Designing a nanobody against ribosomal protein uL30

The target is uL30, a protein of the large ribosomal subunit. The site spans a helix face, neighbouring strands and loops, mixing hydrophobic and charged side chains.

Target sequence: MSAKKSASKATVTVQQIGSPLRREPSQRQTLIGLGLNKMRRTKTLEDTPAVRGMINKVAHLVRVVDEA

Starting nanobody: QVQLVQSGGGLVQAGGSLRLSCAASVRISSLFNMGWYRQAPGKQRELVADILKFGTTFYADSGKGRFTISRDNAKNTVYLQMNRLKPEDTAVYYCHAVQIGESITRAWGQGTQVTVSS

Modelled complex:
């Protein structure tokens, strides 16, 4: 049994704090792609350029959560 | 690197008000979110309030209705107005900022003590 873990995988945790209602449909689709489908839902994601792009697209609906 | 410098804490009697300030070394309009956390002795750090790049605000339940987060882009500063303070609000308050660029980076202020006496 190996005790090693992936030590270099960068992650980001986001929380939905705004509603996609009355917004462009692409914003709802981006939230779904981030795994966010309910207010206050949190999701931990790999920190990749694609994930950062999705987060920026819905920057008015999500916050980055402190994980310290 | 984003640096955050805090001011405005101190000692106040219950029912009083304080305004905390947090000045950033970069334009705050370029930051993804800024906010405030607090930590009381023997407790975990907890969210107080967050303000997003485009002005959306989010408040933890502990300060709802009493605390207001705001920002002034011209002064490059985020504020936390705390009204009707209670002894339970006694903590070290930390400013927090997130920048999203080629990576996600986080910055913390140095902390400011808020003490609410009865």
């Amino acid at each position: 049994m190996s005790a090693k873990k992936s030590a270099s995988k960068a992650t980001v945790t986001v929380q939905q704090i705004g509603s996609p209602l009355r917004r462009e449909p692409s914003q709802r689709q981006t939230l779904i792609g981030l795994g966010l489908n309910k207010m206050r839902r949190t999701k931990t994601l790999e920190d990749t350029p694609a994930v950062r792009g999705m987060i920026n697209k819905v920057a008015h609906l999500v916050r980055v959560v402190d994980e310290a | 690197q984003v640096q955050l410098v805090q001011s405005g804490g101190g000692l106040v009697q219950a029912g009083g008000s304080l305004r905390l300030s947090c000045a950033a070394s970069v334009r705050i309009s370029s930051l993804f979110n800024m906010g405030w956390y607090r930590q009381a002795p023997g407790k975990q750090r907890e969210l107080v309030a967050d303000i997003l790049k485009f002005g959306t605000t989010f408040y933890a339940d502990s300060g709802k209705g009493r605390f207001t987060i705001s920002r002034d882009n011209a002064k490059n500063t985020v504020y936390l107005q705390m009204n009707r303070l209670k002894p339970e609000d006694t903590a070290v308050y930390y400013c927090h900022a997130v920048q999203i660029g080629e990576s996600i980076t986080r910055a913390w202020g140095q902390g400011t003590q808020v003490t609410v006496s009865s």

Every complex here is a computer model, and every binding outcome is a prediction drawn from those models. Numbering runs sequentially along each chain, not by an antibody scheme. Each mutant is built on and compared with the current lead, initially the starting nanobody.

What happens to binding when the binder carries L52P + I100L? Prediction: it probably deteriorates. In CDR2, Leu52 lies against the target's Ile17, His60, Val62 and Arg63, whereas proline reaches only Ile17. In CDR3, residue 100 shifts from target Arg52 to Ile55 and Asn56, and binder Gly101 loses its backbone hydrogen bond to Arg52. Either substitution could be responsible.

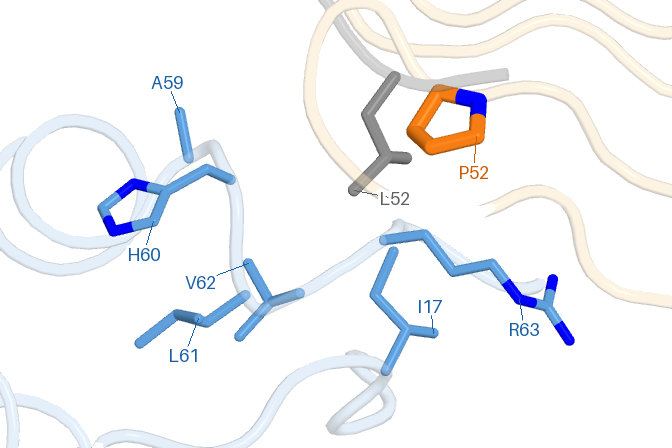
L52P, with the old side chain gray, the new one orange, and target residues including Ile17, His60, Val62 and Arg63 blue. Throughout, dashed lines are the polar contacts of just the one model drawn; the description keeps to bonds found in a majority of the models.

Does H96R sacrifice binding strength? Prediction: no, strength improves. His96 in CDR3 only grazes target Asp66, while the longer arginine hydrogen-bonds to the backbone of Val64 and Asp66. These bonds apparently outweigh both the like charge of nearby target Arg63 and the loss of binder Tyr37's bond to the Asp66 backbone. This mutant becomes the current lead.

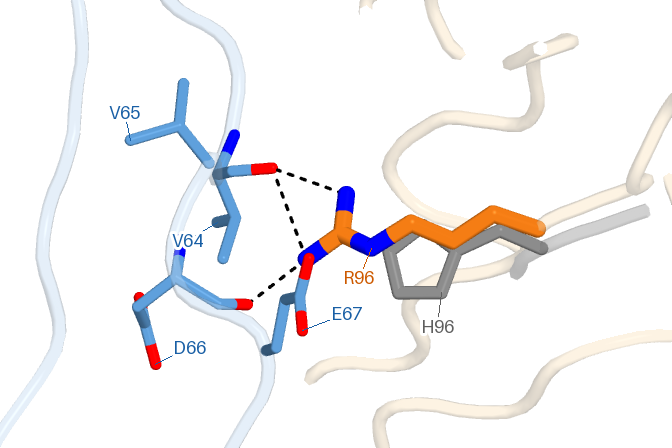
H96R beside target Val64, Val65, Asp66 and Glu67.

What is the effect of R106K? Prediction: neutral. Arg106 in CDR3 bonds to the backbone of target Thr11 and Ala68 and forms a salt bridge with Asp66. Lysine keeps the bridge and bonds to the Val65 backbone instead, seemingly an even trade. The lead is unchanged.

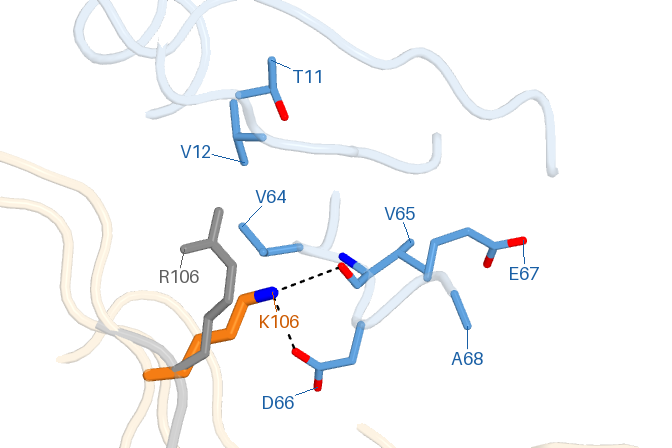
R106K with target Thr11 and Val65 through Ala68.

Does D50V + R96M + E102L + I104L improve binding, or is it a liability? Prediction: it is a large liability. Valine at CDR2 position 50 still touches target Arg63 but cannot form aspartate's salt bridge, and methionine loses Arg96's hydrogen bonds. In CDR3, Leu102 keeps the backbone bond to target Arg52, while Leu104 retains Val12 but trades Asp47 and Arg52 for Val64. The lost polar partnerships are plausible causes, though none is isolated.

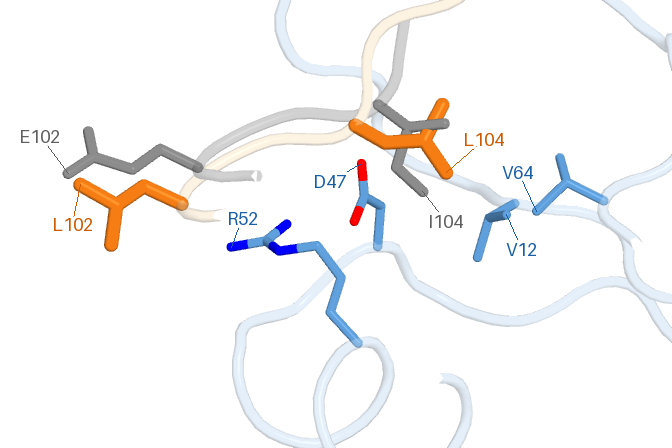
I104L and E102L near target Val12, Asp47, Arg52 and Val64.

Suppose our budget covers only mutants that improve binding. Does Y59F + R106S qualify? Prediction: it does, as binding goes up. Neither aromatic residue at CDR2 position 59 makes lasting target contact. Ser106 gives up the Asp66 salt bridge and hydrogen-bonds to target Glu67, while binder Arg96 gains a salt bridge with Glu67 and a bond to the Val65 backbone. The smaller neighbour may let Arg96 settle better, though Y59F could contribute indirectly. Both substitutions enter the lead.

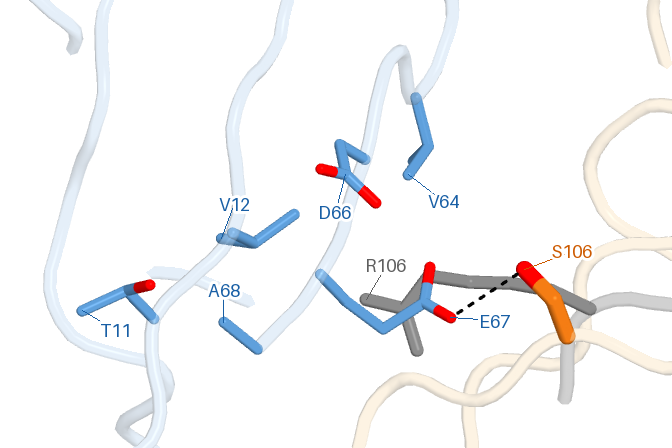
R106S with target Thr11, Asp66, Glu67 and Ala68.

How does binding respond to F58Y? Prediction: it probably stays level. Phe58 in CDR2 rests on target Ile17, Arg40 and Arg63. Tyrosine keeps Ile17 and Arg63, and its hydroxyl finds no partner in this model, so the ring seems to do the work. The lead keeps phenylalanine.

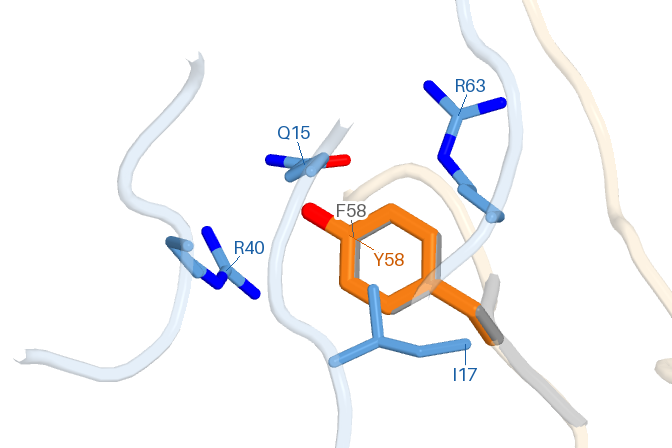
F58Y among target Gln15, Ile17, Arg40 and Arg63.

Does F32I + N33L cost binding strength? Prediction: no, strength is preserved. In CDR1, Phe32 covers target Ile55, Ala59 and Val62 through Val64, while isoleucine only brushes that area. Leu33 replaces asparagine's hydrogen bond to the Val64 backbone with packing against Arg63 and Val64. This packing, with renewed contacts from framework Tyr37 and Arg45 to target Asp66, may offset the losses. The lead stands.

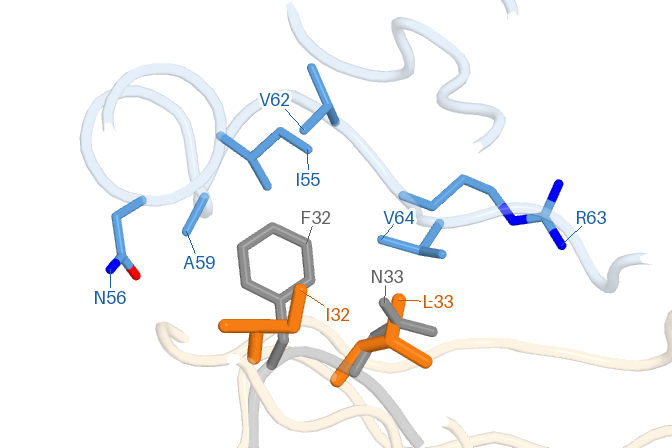
F32I and N33L facing target Ile55, Ala59, Arg63 and Val64.

What is the effect of N33Q + F54D + F58Y + S103R? Prediction: positive. Gln33 both packs against target Arg63 and Val64 and bonds to the Val64 backbone, combining what leucine and asparagine do separately. Tyr58 now hydrogen-bonds to target Arg40. Asp54 in CDR2 keeps target His60 but loses Ala59, and CDR3 residue 103 remains peripheral. Glutamine is an appealing explanation, since F58Y alone is neutral, but the credit cannot be assigned. All four substitutions join the lead.

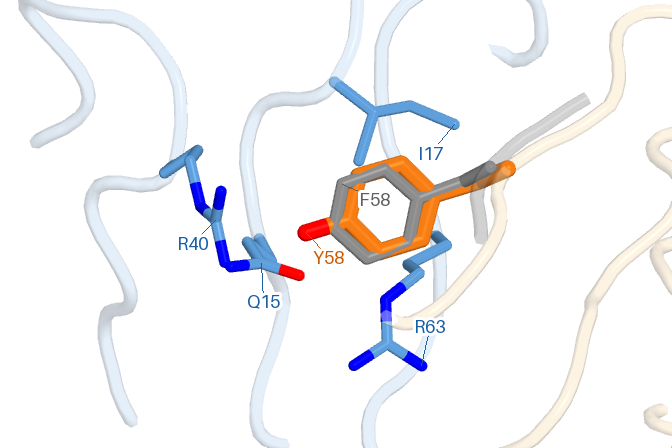
F58Y with target Gln15, Ile17, Arg40 and Arg63.

Is I100W + E102Q a help or a liability? Prediction: a liability. Tryptophan extends the packing from target Arg52 to Ile55 and Asn56, and Gln102 keeps its backbone bond to Arg52. Yet binder Gly101 loses its own bond to Arg52, as in the mutant containing I100L. Replacing Ile100 may disturb the loop, although removing Glu102's negative charge near an arginine could also matter.

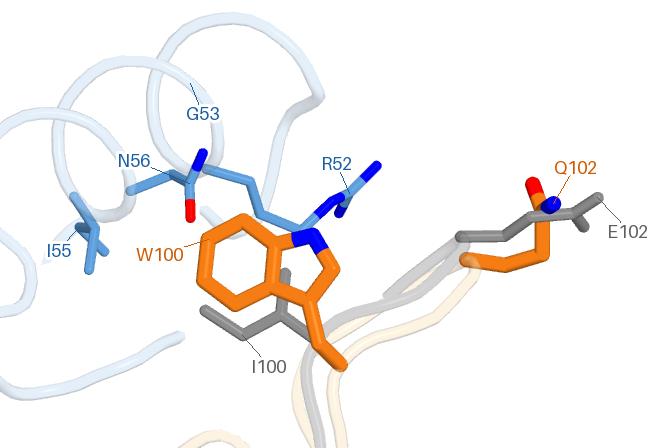
I100W and E102Q beside target Arg52, Ile55 and Asn56.

Would F32I + Q33Y + D50Q + R96M earn a place in a budget reserved for gains? Prediction: no, binding drops sharply. The model finds no reliable placement for the binder, so new contacts cannot be described. The substitutions alter the residues that hold target Arg63 and Val64, including Asp50's salt bridge and the hydrogen bonds from Gln33 and Arg96. Disturbing them together probably leaves too little anchoring.

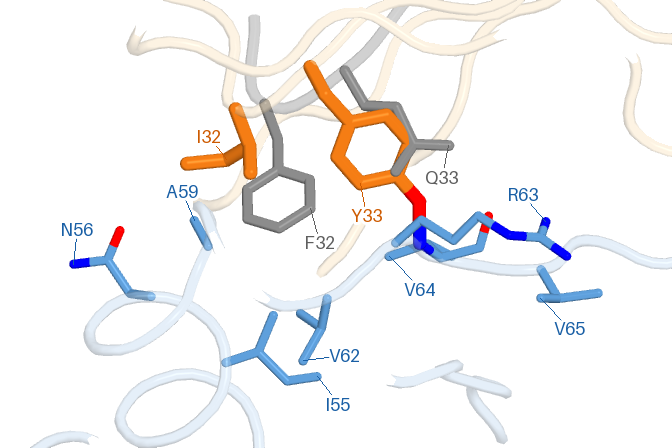
Q33Y and F32I with target Ile55, Ala59, Arg63 and Val64.

What happens when the binder carries L52A + Y58E? Prediction: binding probably deteriorates greatly. Alanine loses leucine's packing against target Ile17 and His60 and scarcely reaches Arg63. Glu58 keeps Ile17 and gains a salt bridge with target Arg40, but leaves Arg63. An exposed charge pair is apparently poor compensation for so much lost packing.

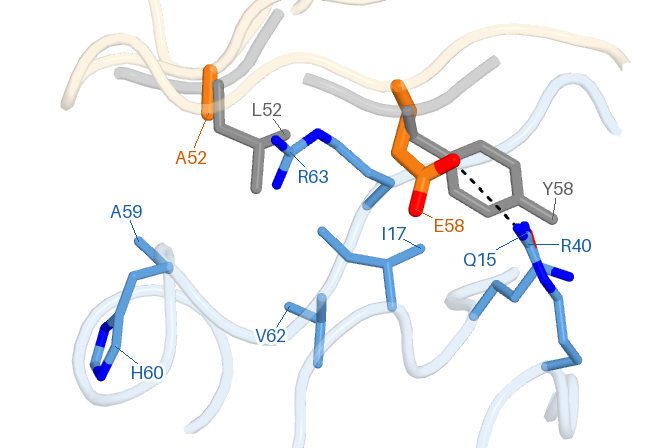
Y58E and L52A near target Ile17, Arg40, His60 and Arg63.

Does D54P + T56L + Y58G + E102A sacrifice strength? Prediction: yes, strength falls. Pro54 still meets target His60, CDR2 residue 56 still only skims it, and Ala102 retains the backbone bond to target Arg52. The clearest change is at Gly58, which has no side chain to cover target Ile17 or bond to Arg40. Binder Leu52 also loses His60, so the missing ring may loosen the surrounding CDR2 contacts.

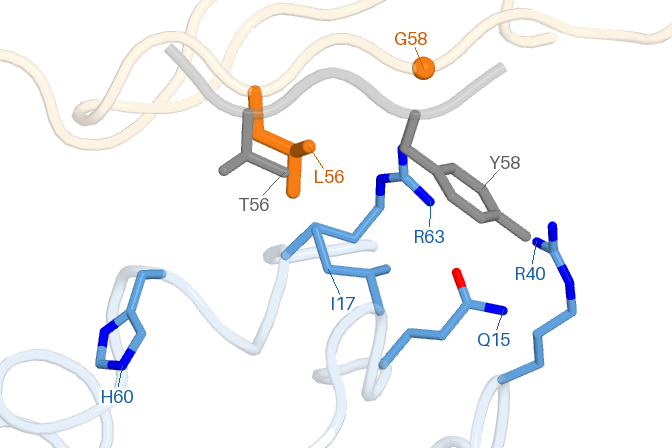
Y58G and T56L with target Ile17, Arg40, His60 and Arg63.

What verdict describes the effect of L52Q + R96F? Prediction: negative. Gln52 keeps target Ile17 and Arg63 and adds bonds to the backbone of Ala59 and Val62, but both it and binder Asp54 lose His60. Phe96 cannot donate arginine's hydrogen bond to target Val64, and it leaves Asp66. The new bonds apparently fail to repay these losses.

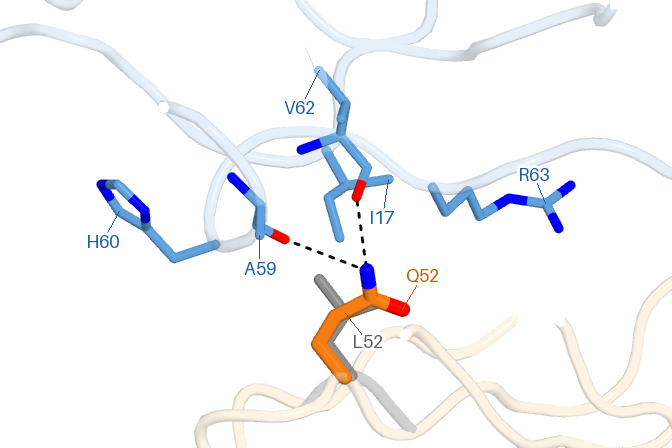
L52Q among target Ile17, Ala59, His60, Val62 and Arg63.

Does Q33N + Y58I + R96H + R103S help binding or harm it? Prediction: it harms it badly. Asn33 keeps the bond to target Val64 but lacks glutamine's packing. Ile58 holds only target Ile17, His96 hardly reaches Val64 and Asp66, and residue 103 stays marginal. The result fits the earlier predicted gain from H96R, though the other losses probably contribute.

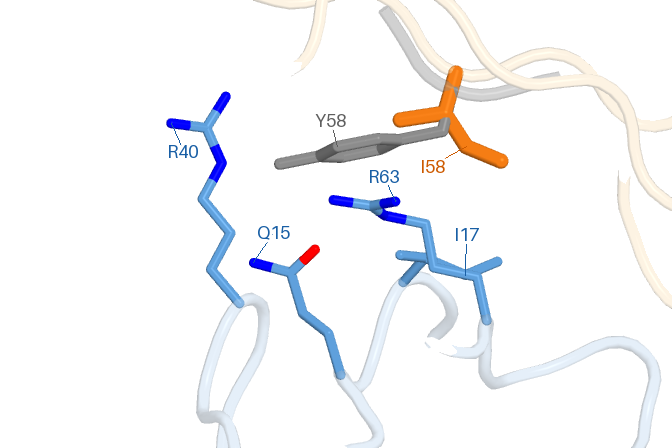
Y58I with target Gln15, Ile17, Arg40 and Arg63.

If we pay only for improvements, does Q33D qualify? Prediction: it does not, as binding falls steeply. Gln33's packing and hydrogen bond give way to a complex that cannot be modelled with confidence. Target Arg63 might seem to invite an acid, but aspartate would sit against hydrophobic Val64 and cannot donate a hydrogen bond to a backbone carbonyl. Since asparagine and leucine are accommodated in earlier models, the charge is the likely problem.

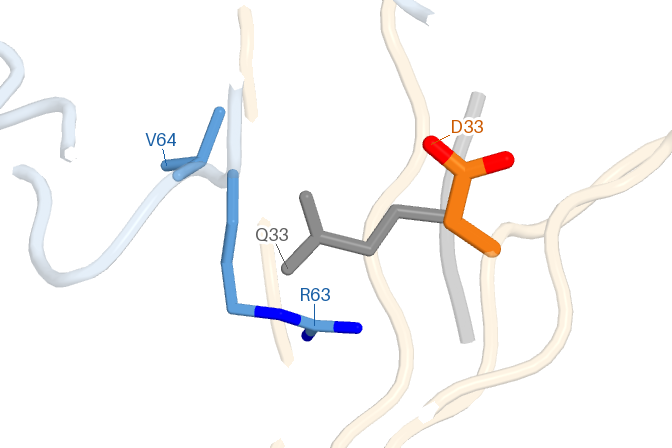
Q33D beside target Arg63 and Val64.

What becomes of binding with D50F + L52Y + Y58S + R96K? Prediction: it probably deteriorates greatly. Phe50 touches target Arg63 without the salt bridge, Tyr52 retains only Ile17, and Ser58 has no lasting contact. Lys96 keeps the bond to target Val64 and forms a salt bridge with Asp66, so the damage more likely lies in CDR2.

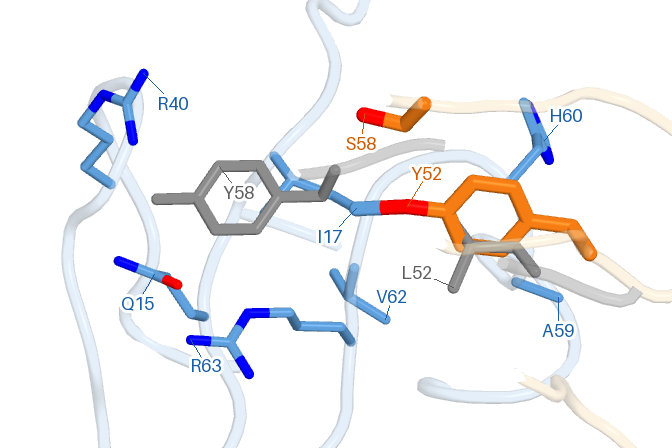
L52Y and Y58S near target Ile17, Arg40, His60 and Arg63.

The best design overall carries N33Q + F54D + F58Y + Y59F + H96R + S103R + R106S. It is predicted to bind far better than the starting nanobody, and its interface is modelled with confidence.

Final nanobody: QVQLVQSGGGLVQAGGSLRLSCAASVRISSLFQMGWYRQAPGKQRELVADILKDGTTYFADSGKGRFTISRDNAKNTVYLQMNRLKPEDTAVYYCRAVQIGERITSAWGQGTQVTVSS

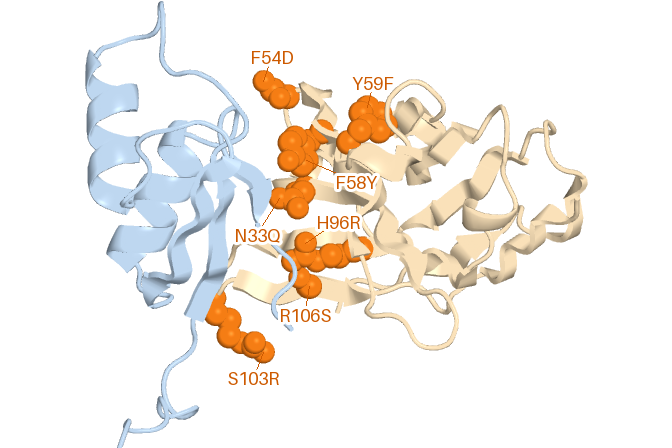
The final complex, with the target pale blue, the binder pale orange and side chains that differ from the start as orange spheres.

What does this target want from a binder? The predictions favor a firm hold on its stretch from Arg63 to Asp66. That means an acid at binder position 50 for Arg63, a long hydrogen-bond donor such as arginine at 96, and a neutral residue at 33, with glutamine offering both packing and a backbone bond. Framework Tyr37, Arg45 and Trp108 complete the contacts with target Asp66.

They also favor binder Leu52 and an aromatic ring at 58 over target Ile17 and Arg63. In CDR3, Ile100 and Ile104 pack against target Arg52, while the backbone of residues 101 and 102 hydrogen-bonds to it. Position 106 needs no positive charge.

The clearest thing to avoid is aspartate at 33. Removing the acid at 50, replacing Leu52, Arg96 or Ile100, and losing the ring at 58 all accompany weaker predicted binding, though only in combinations that leave each substitution's share uncertain.